The target is a rhodanese-like domain-containing protein from Ellagibacter.

Target sequence: MGFRSWRFCVVLKADNLVQINTPADAEANLDSSDYVFIDLRKADDYKAGHIKGAIAADMDACKGGDFQNGVDTMKAALKDATGSESGADKKLVLICYSGKTYAQAGTNVLSVIGANMDNVFTLEGGMKVWTGATEA

Starting binder, a nanobody numbered sequentially along its chain: EVQLVESGGGLVQPGGSLTLSCAASGSISGFDYMAWYRQAPGKKRELVAGIFSSGKTFYMDSVKGRFTISRDNAKNSVYLQMNSLRAEDTAVYYCAAVRYRPGIFRFYWGQGTLVTVSS

Predicted starting complex, target first:
């Protein structure tokens, strides 16, 4: 068998396919068992105050280049929250400071661990613009 | 340009075994992550197993205990040993590689190799 296989080279852009969840949509679903809200900010900022019910998955090291740390952190958080390292059938709403670079890191991590990317959303504007329920 | 070349797919009976191989070509070195994904007809592509450059592995629940991923950094290759195969493992299997840097995330795919598990 002497074939030279074709290859697919897919480069995920900085603006990858992250669906937007508005603050109003997120607030309407804070108590829904179909949603998992995931706070990607530094652990100390999460502890100081986060969206009600959000779980922590600090992506700071991953954003800085430690991809393995990002994957390990996200898998553990999702297993604790859903029983599945990939998030099961839940809608996953990523929360960052402003809805940009931490969300990108979290999205890249989720794509690698096999999450259903149709269910991955980024909270528009992040914590910077959030006015809904919070806890510490 | 990155080229990923899969081999080892084929027809196998339920309970059988196959080994898939994926060789990277071109100027790629130091992939941060390599993995196998699969896609059955009419279904979304799903992760099967992944391995970091550190050697740390992870598996989706449906294949834990049956599949083993391994990496040969000198050959820029990744392998998937598939044991105790089931009909639901029938799919096109794709090799993937990731290069990650701050601000850069590049995901490379192979062409795929068909695995059919049938009596």
């Amino acid at each position: 068998m002497g074939f030279r296989s074709w290859r697919f080279c897919v480069v995920l852009k900085a603006d990858n396919l992250v669906q937007i969840n508005t603050p109003a949509d997120a607030e309407a679903n804070l108590d829904s068992s179909d949603y998992v809200f995931i706070d990607l900010r530094k652990a100390d900022d999460y502890k100081a105050g986060h969206i009600k019910g959000a779980i922590a998955a600090d992506m700071d090291a991953c954003k800085g280049g430690d991809f393995q740390n990002g994957v390990d952190t996200m898998k553990a958080a999702l297993k604790d929250a859903t029983g599945s390292e990939s998030g099961a059938d839940k809608k996953l709403v990523l929360i960052c400071y402003s809805g940009k670079t931490y969300a990108q890191a979290g999205t890249n991590v989720l794509s690698v661990i096999g999450a259903n990317m149709d269910n991955v959303f980024t909270l528009e504007g992040g914590m910077k613009v959030w006015t809904g329920a919070t806890e510490a | 340009e990155v080229q990923l070349v899969e081999s080892g797919g084929g027809l196998v009976q339920p309970g059988g075994s196959l080994t898939l191989s994926c060789a990277a070509s071109g100027s790629i070195s130091g992939f941060d992550y390599m993995a196998w994904y699969r896609q059955a007809p009419g279904k979304k592509r799903e992760l099967v197993a992944g391995i970091f450059s550190s050697g740390k592995t992870f598996y989706m629940d449906s294949v834990k205990g049956r599949f083993t991923i391994s990496r040969d950094n000198a050959k820029n290759s990744v392998y998937l040993q598939m044991n105790s195969l089931r009909a639901e493992d029938t799919a096109v299997y794709y090799c993937a590689a990731v290069r990650y840097r701050p601000g850069i995330f590049r995901f490379y795919w192979g062409q795929g190799t068909l695995v059919t598990v049938s009596s």

All structures and changes in binding described here are computed predictions, not laboratory measurements.

Step 1 makes Y100I in the binder's CDR3, and it scores far below the starting design. Binder Tyr100 donates a hydrogen bond to the backbone of target Cys62 and rests against Cys62, Gly65 and Phe67. Isoleucine is shorter, branched and has no hydroxyl, so it may suit this partly polar site poorly. The variant cannot be placed reliably, leaving its contacts unknown.

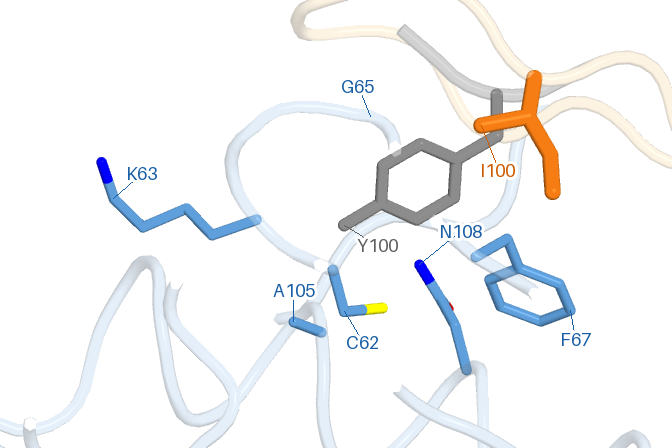
Y100I, with the old side chain in gray, the new one in orange and target residues, including Cys62, Gly65 and Phe67, in blue. Dashes in these pictures mark polar contacts in a single prediction; the text goes by what most predictions agree on, which may be fewer bonds.

Step 2, S54N+P102W+R106V, is strongly disfavored by the calculation. In the incumbent, the best design so far, CDR2 Ser54 hydrogen-bonds to target Gln68, CDR3 Pro102 lies against target Gly65, and CDR3 Arg106 has no lasting partner. Two small contacting residues grow at once, but without a dependable structure no single mutation can be blamed.

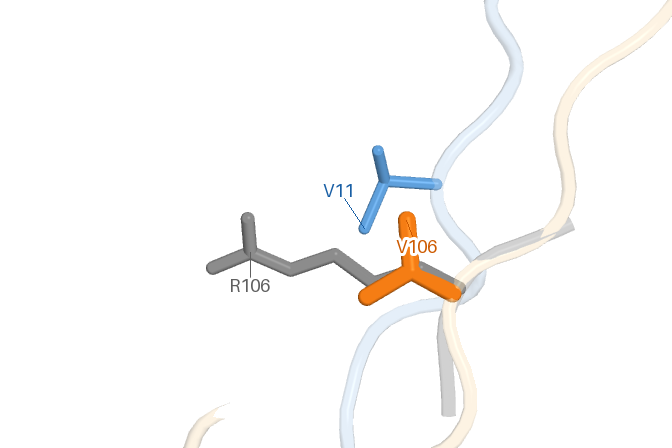
R106V near target Val11, with the variant overlaid on the earlier design's pose.

Step 3 tries F105W+R106W+Y108V, all in CDR3, and is far inferior by the score. Binder Phe105 sits among target Leu12, Phe67, Asn108 and Val112, whereas binder Tyr108 only grazes target Val10 and Arg106 holds no contact. Tryptophan might be too large for the Phe105 site, though the variant's placement is uncertain and the mutations are not separated.

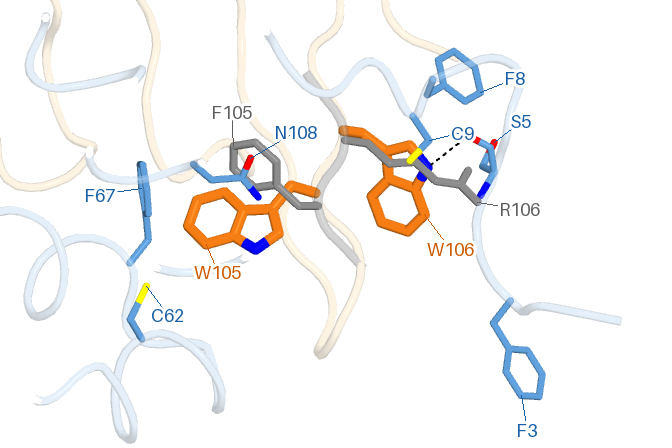
F105W and R106W, with target residues including Phe8, Cys9, Phe67 and Asn108.

In step 4, Y100F scores far below the incumbent. Phenylalanine keeps the ring that meets target Gly65 and Phe67 and removes only the hydroxyl that bonds to the Cys62 backbone. No trustworthy pose results. We can infer that, in the starting design at least, a nonpolar ring alone does not replace tyrosine.

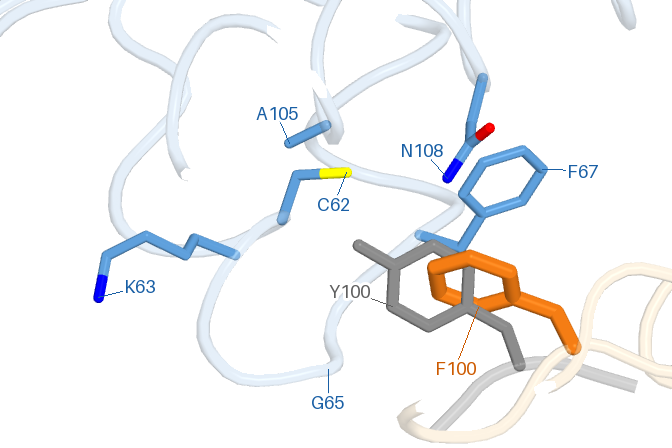
Y100F beside target Cys62, Gly65 and Phe67.

The calculation disfavors step 5, K56R+P102N+F107E. Lys56 in the binder's CDR2 lies along target Gln68 and forms a salt bridge with Asp72, while CDR3 Pro102 and Phe107 touch target Gly65 and Val112, respectively. Arginine keeps the charge, but asparagine frees the loop backbone and glutamate brings a charge toward a nonpolar surface. Either could be costly, although the new contacts are unresolved.

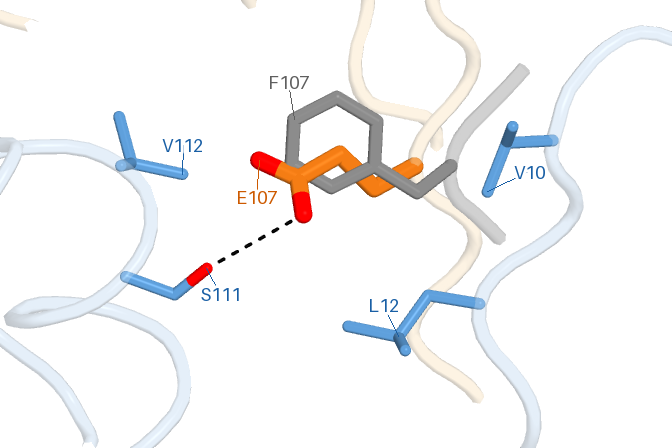
F107E near target Val10, Leu12, Ser111 and Val112.

Step 6 is P102Y+F107W, which proves far inferior by the score. Both mutations add aromatic bulk to CDR3, where the incumbent already touches target Gly65 and Val112. Crowding or an altered loop shape is plausible, but the prediction settles on no clear arrangement that would show it.

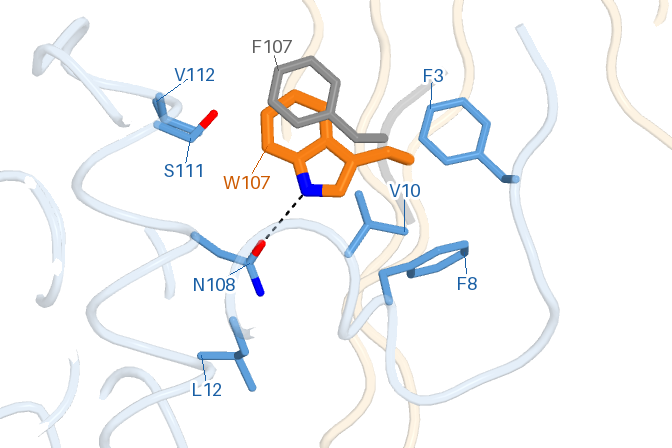
F107W among target residues including Phe8, Val10, Leu12 and Val112.

With F52Y+F105S, step 7 scores far below the incumbent. Phe52 in the binder's CDR2 covers target Phe67, Gln68 and Val71, and binder Phe105 also meets Phe67. Adding a hydroxyl to one ring and removing the other probably erodes this nonpolar cluster, though the variant has no reliable placement.

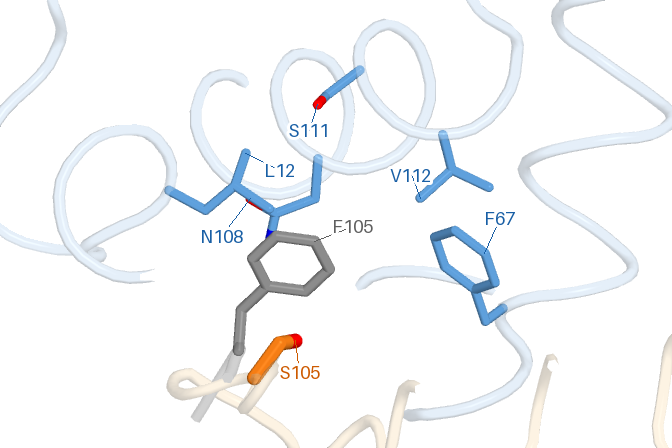
F105S facing target Leu12, Phe67, Asn108 and Val112.

Step 8, F58M+V98W+F107V, is inferior by the score. In the incumbent, CDR2 Phe58 leans on target Val71 and Lys75, CDR3 Val98 on target Phe67, and Phe107 on target Val112. The replacements stay hydrophobic but differ in size and shape, which suggests that hydrophobicity alone is not enough. Their contacts cannot be assigned with confidence.

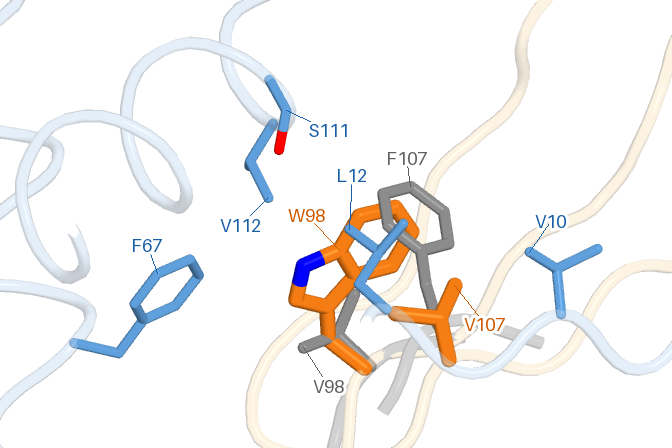
F107V and V98W near target Leu12, Phe67 and Val112, with the variant overlaid on the earlier design's pose.

Step 9 makes Y33F in CDR1, and the calculation favors it. Binder Tyr33 touches target Val112, whereas Phe33 touches both Val112 and Phe67. Only a hydroxyl is removed, so the likely explanation is that a plain ring settles more readily against these two nonpolar side chains. Y33F is carried forward in the new incumbent.

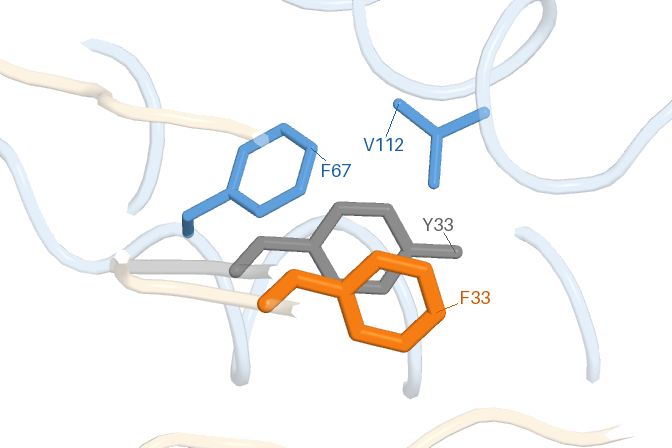
Y33F beside target Phe67 and Val112.

Step 10, F58D+R106S+F107L, scores above the incumbent. Binder Phe58 merely rests against target Lys75, but Asp58 forms a salt bridge with it, despite the like charge of target Glu85 nearby. Binder Ser106 brushes target Cys9 and Val10, where arginine brushed only Val10, and Leu107 gives up the contact with target Val112. The new charge pair is an appealing explanation, but it is not tested alone. All three mutations are kept.

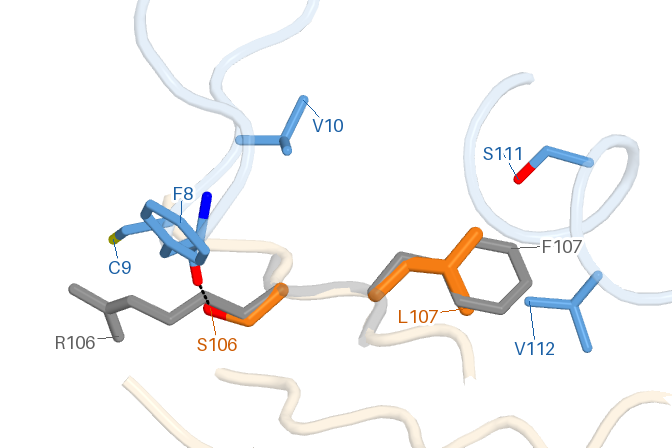
F107L and R106S, with target residues including Cys9, Val10 and Val112.

Step 11 introduces R99Y+I104V in CDR3 and is superior by the score. Neither position holds a persistent contact with the target before or after, so direct contacts do not explain the result. Binder Val98 does gain a contact with target Val112, perhaps through a shift in the loop. Both mutations join the incumbent.

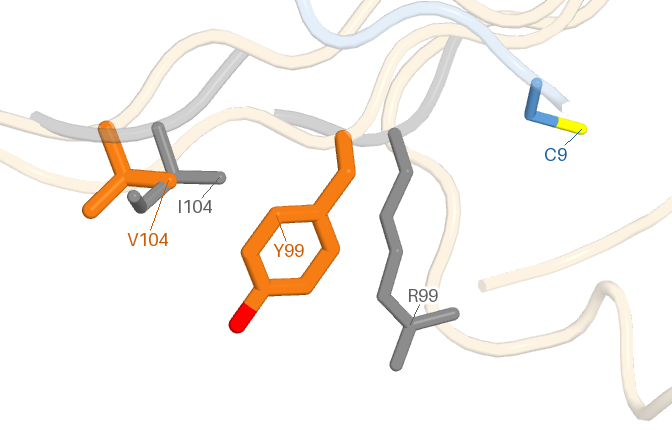
I104V and R99Y, shown with target Cys9.

P102S, in step 12, is disfavored by the calculation. Binder Pro102 lies against target Gly65, and serine makes no stable contact in its place. Elsewhere, binder Leu47 loses target Ile113 and binder Val98 loses target Val112. Proline restricts the backbone, so it may help hold CDR3 in a shape that seats the rest of the interface.

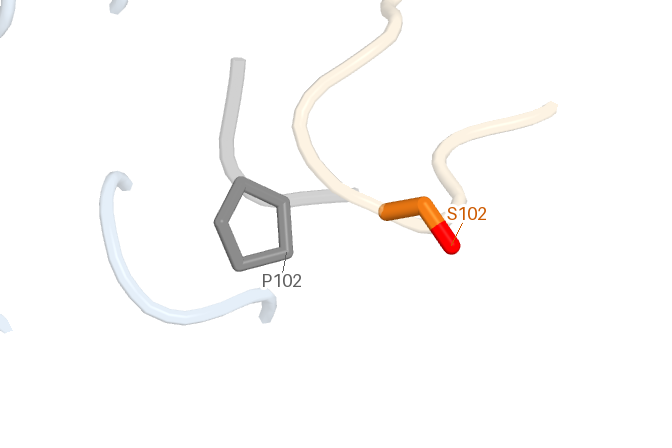
P102S, with the old binder overlaid on the new pose and no target residue close enough to draw.

Step 13, D32S+S106W, scores about level with the incumbent, which stays. In the binder's CDR1, Asp32 skims target Gly65 and Phe67, and Ser32 skims only Phe67. Binder Ser106 has no firm contact in this incumbent, and Trp106 only just reaches target Val10. The contact of binder Val98 with target Val112 is lost with no evident net cost. Both mutated positions appear peripheral.

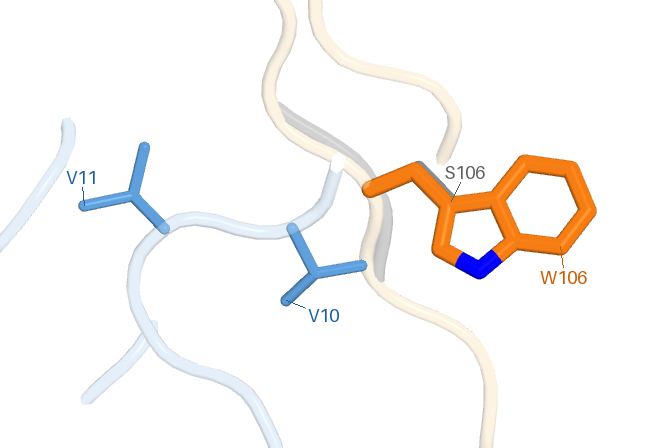
S106W near target Val10 and Val11.

In step 14, S54Y+V98I is far inferior by the score. Binder Tyr54 loses serine's hydrogen bond to target Gln68 and finds no substitute. Binder Ile98 touches target Phe67 and Val112 just as valine does, and binder Phe105 gains a contact with target Leu12. The lost hydrogen bond is the most visible suspect, but the extra bulk at position 98 could also matter.

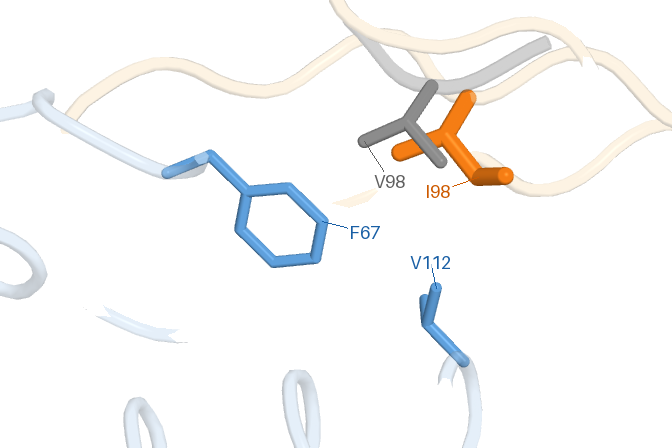
V98I against target Phe67 and Val112.

The calculation strongly disfavors step 15, D58Q+F105Y. Binder Gln58 replaces the salt bridge to target Lys75 with a hydrogen bond. Binder Tyr105 keeps target Phe67 and Asn108 and bonds to Ser111, but loses Val112, as does binder Val98. A salt bridge also appears between binder Lys44 and target Asp118. The new polar contacts apparently fail to repay the lost charge pair and packing, and each mutation's share is unknown.

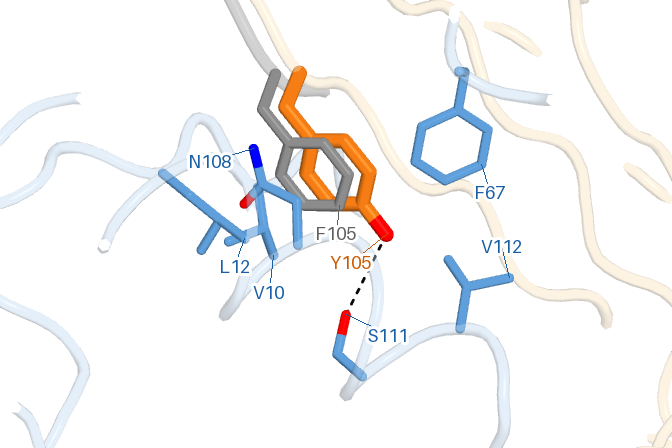
F105Y among target Phe67, Asn108, Ser111 and Val112.

Step 16 makes Y100S, and the calculation shows no clear preference, so the incumbent stands. Binder Ser100 still touches target Phe67 but loses Gly65 and Cys62, including the backbone hydrogen bond. Binder Asp32 now rests on target Phe67, while binder Leu47 loses target Ile113 and binder Asp61 loses its salt bridge to target Lys79. The bond to Cys62 is thus dispensable here, despite the large losses with Y100I and Y100F. The mutations kept since then may add tolerance, or a small polar residue may fit where nonpolar ones do not. The contacts do not settle the question.

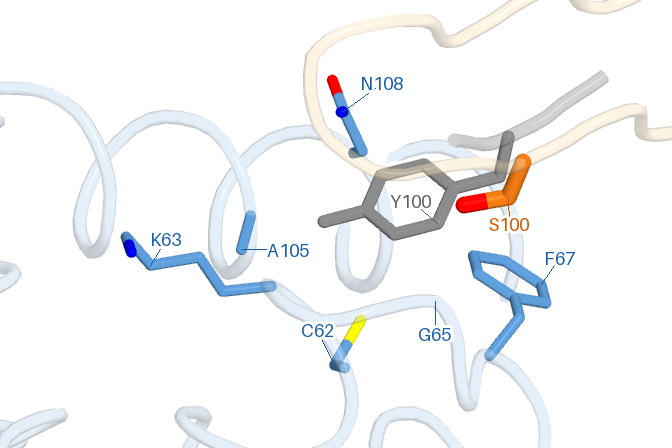
Y100S beside target Cys62, Gly65 and Phe67.

The best design overall is the incumbent from step 11, Y33F+F58D+R99Y+I104V+R106S+F107L. It scores far above the start, and its interface is predicted with confidence.

Final sequence: EVQLVESGGGLVQPGGSLTLSCAASGSISGFDFMAWYRQAPGKKRELVAGIFSSGKTDYMDSVKGRFTISRDNAKNSVYLQMNSLRAEDTAVYYCAAVYYRPGVFSLYWGQGTLVTVSS

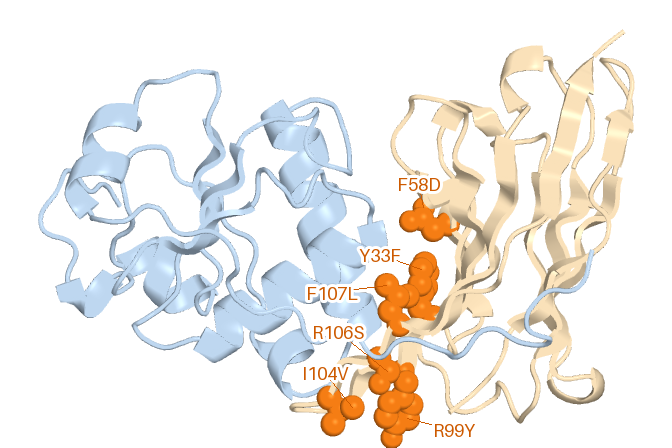
The whole final complex, with the target in pale blue, the binder in pale orange and the side chains that differ from the start as orange spheres.

Against this target, the predictions favor well-fitted nonpolar cover for target Phe67 and Val112, supplied by binder Phe33, Val98 and Phe105, with binder Phe52 on nearby target Gln68 and Val71. The preference for phenylalanine over tyrosine at binder position 33 is shown by a single mutation, as is that for proline over serine at 102. At binder position 100, tyrosine reaches the target Cys62 backbone, although serine is tolerated in the final background.

Around this core, the favored design matches the target's polar side chains: binder Ser54 with Gln68, binder Lys56 with Asp72, and binder Asp58 and Asp61 with Lys75 and Lys79. The framework contributes too, with Tyr37 bonding to the backbone of target Val112 and Leu47 resting on target Ile113.

The predictions argue against replacing binder Pro102 and, at least in the starting background, against isoleucine or phenylalanine at 100. They also disfavor variants that enlarge binder Ser54 or Val98 or replace Phe105, though that evidence comes only from combined mutations.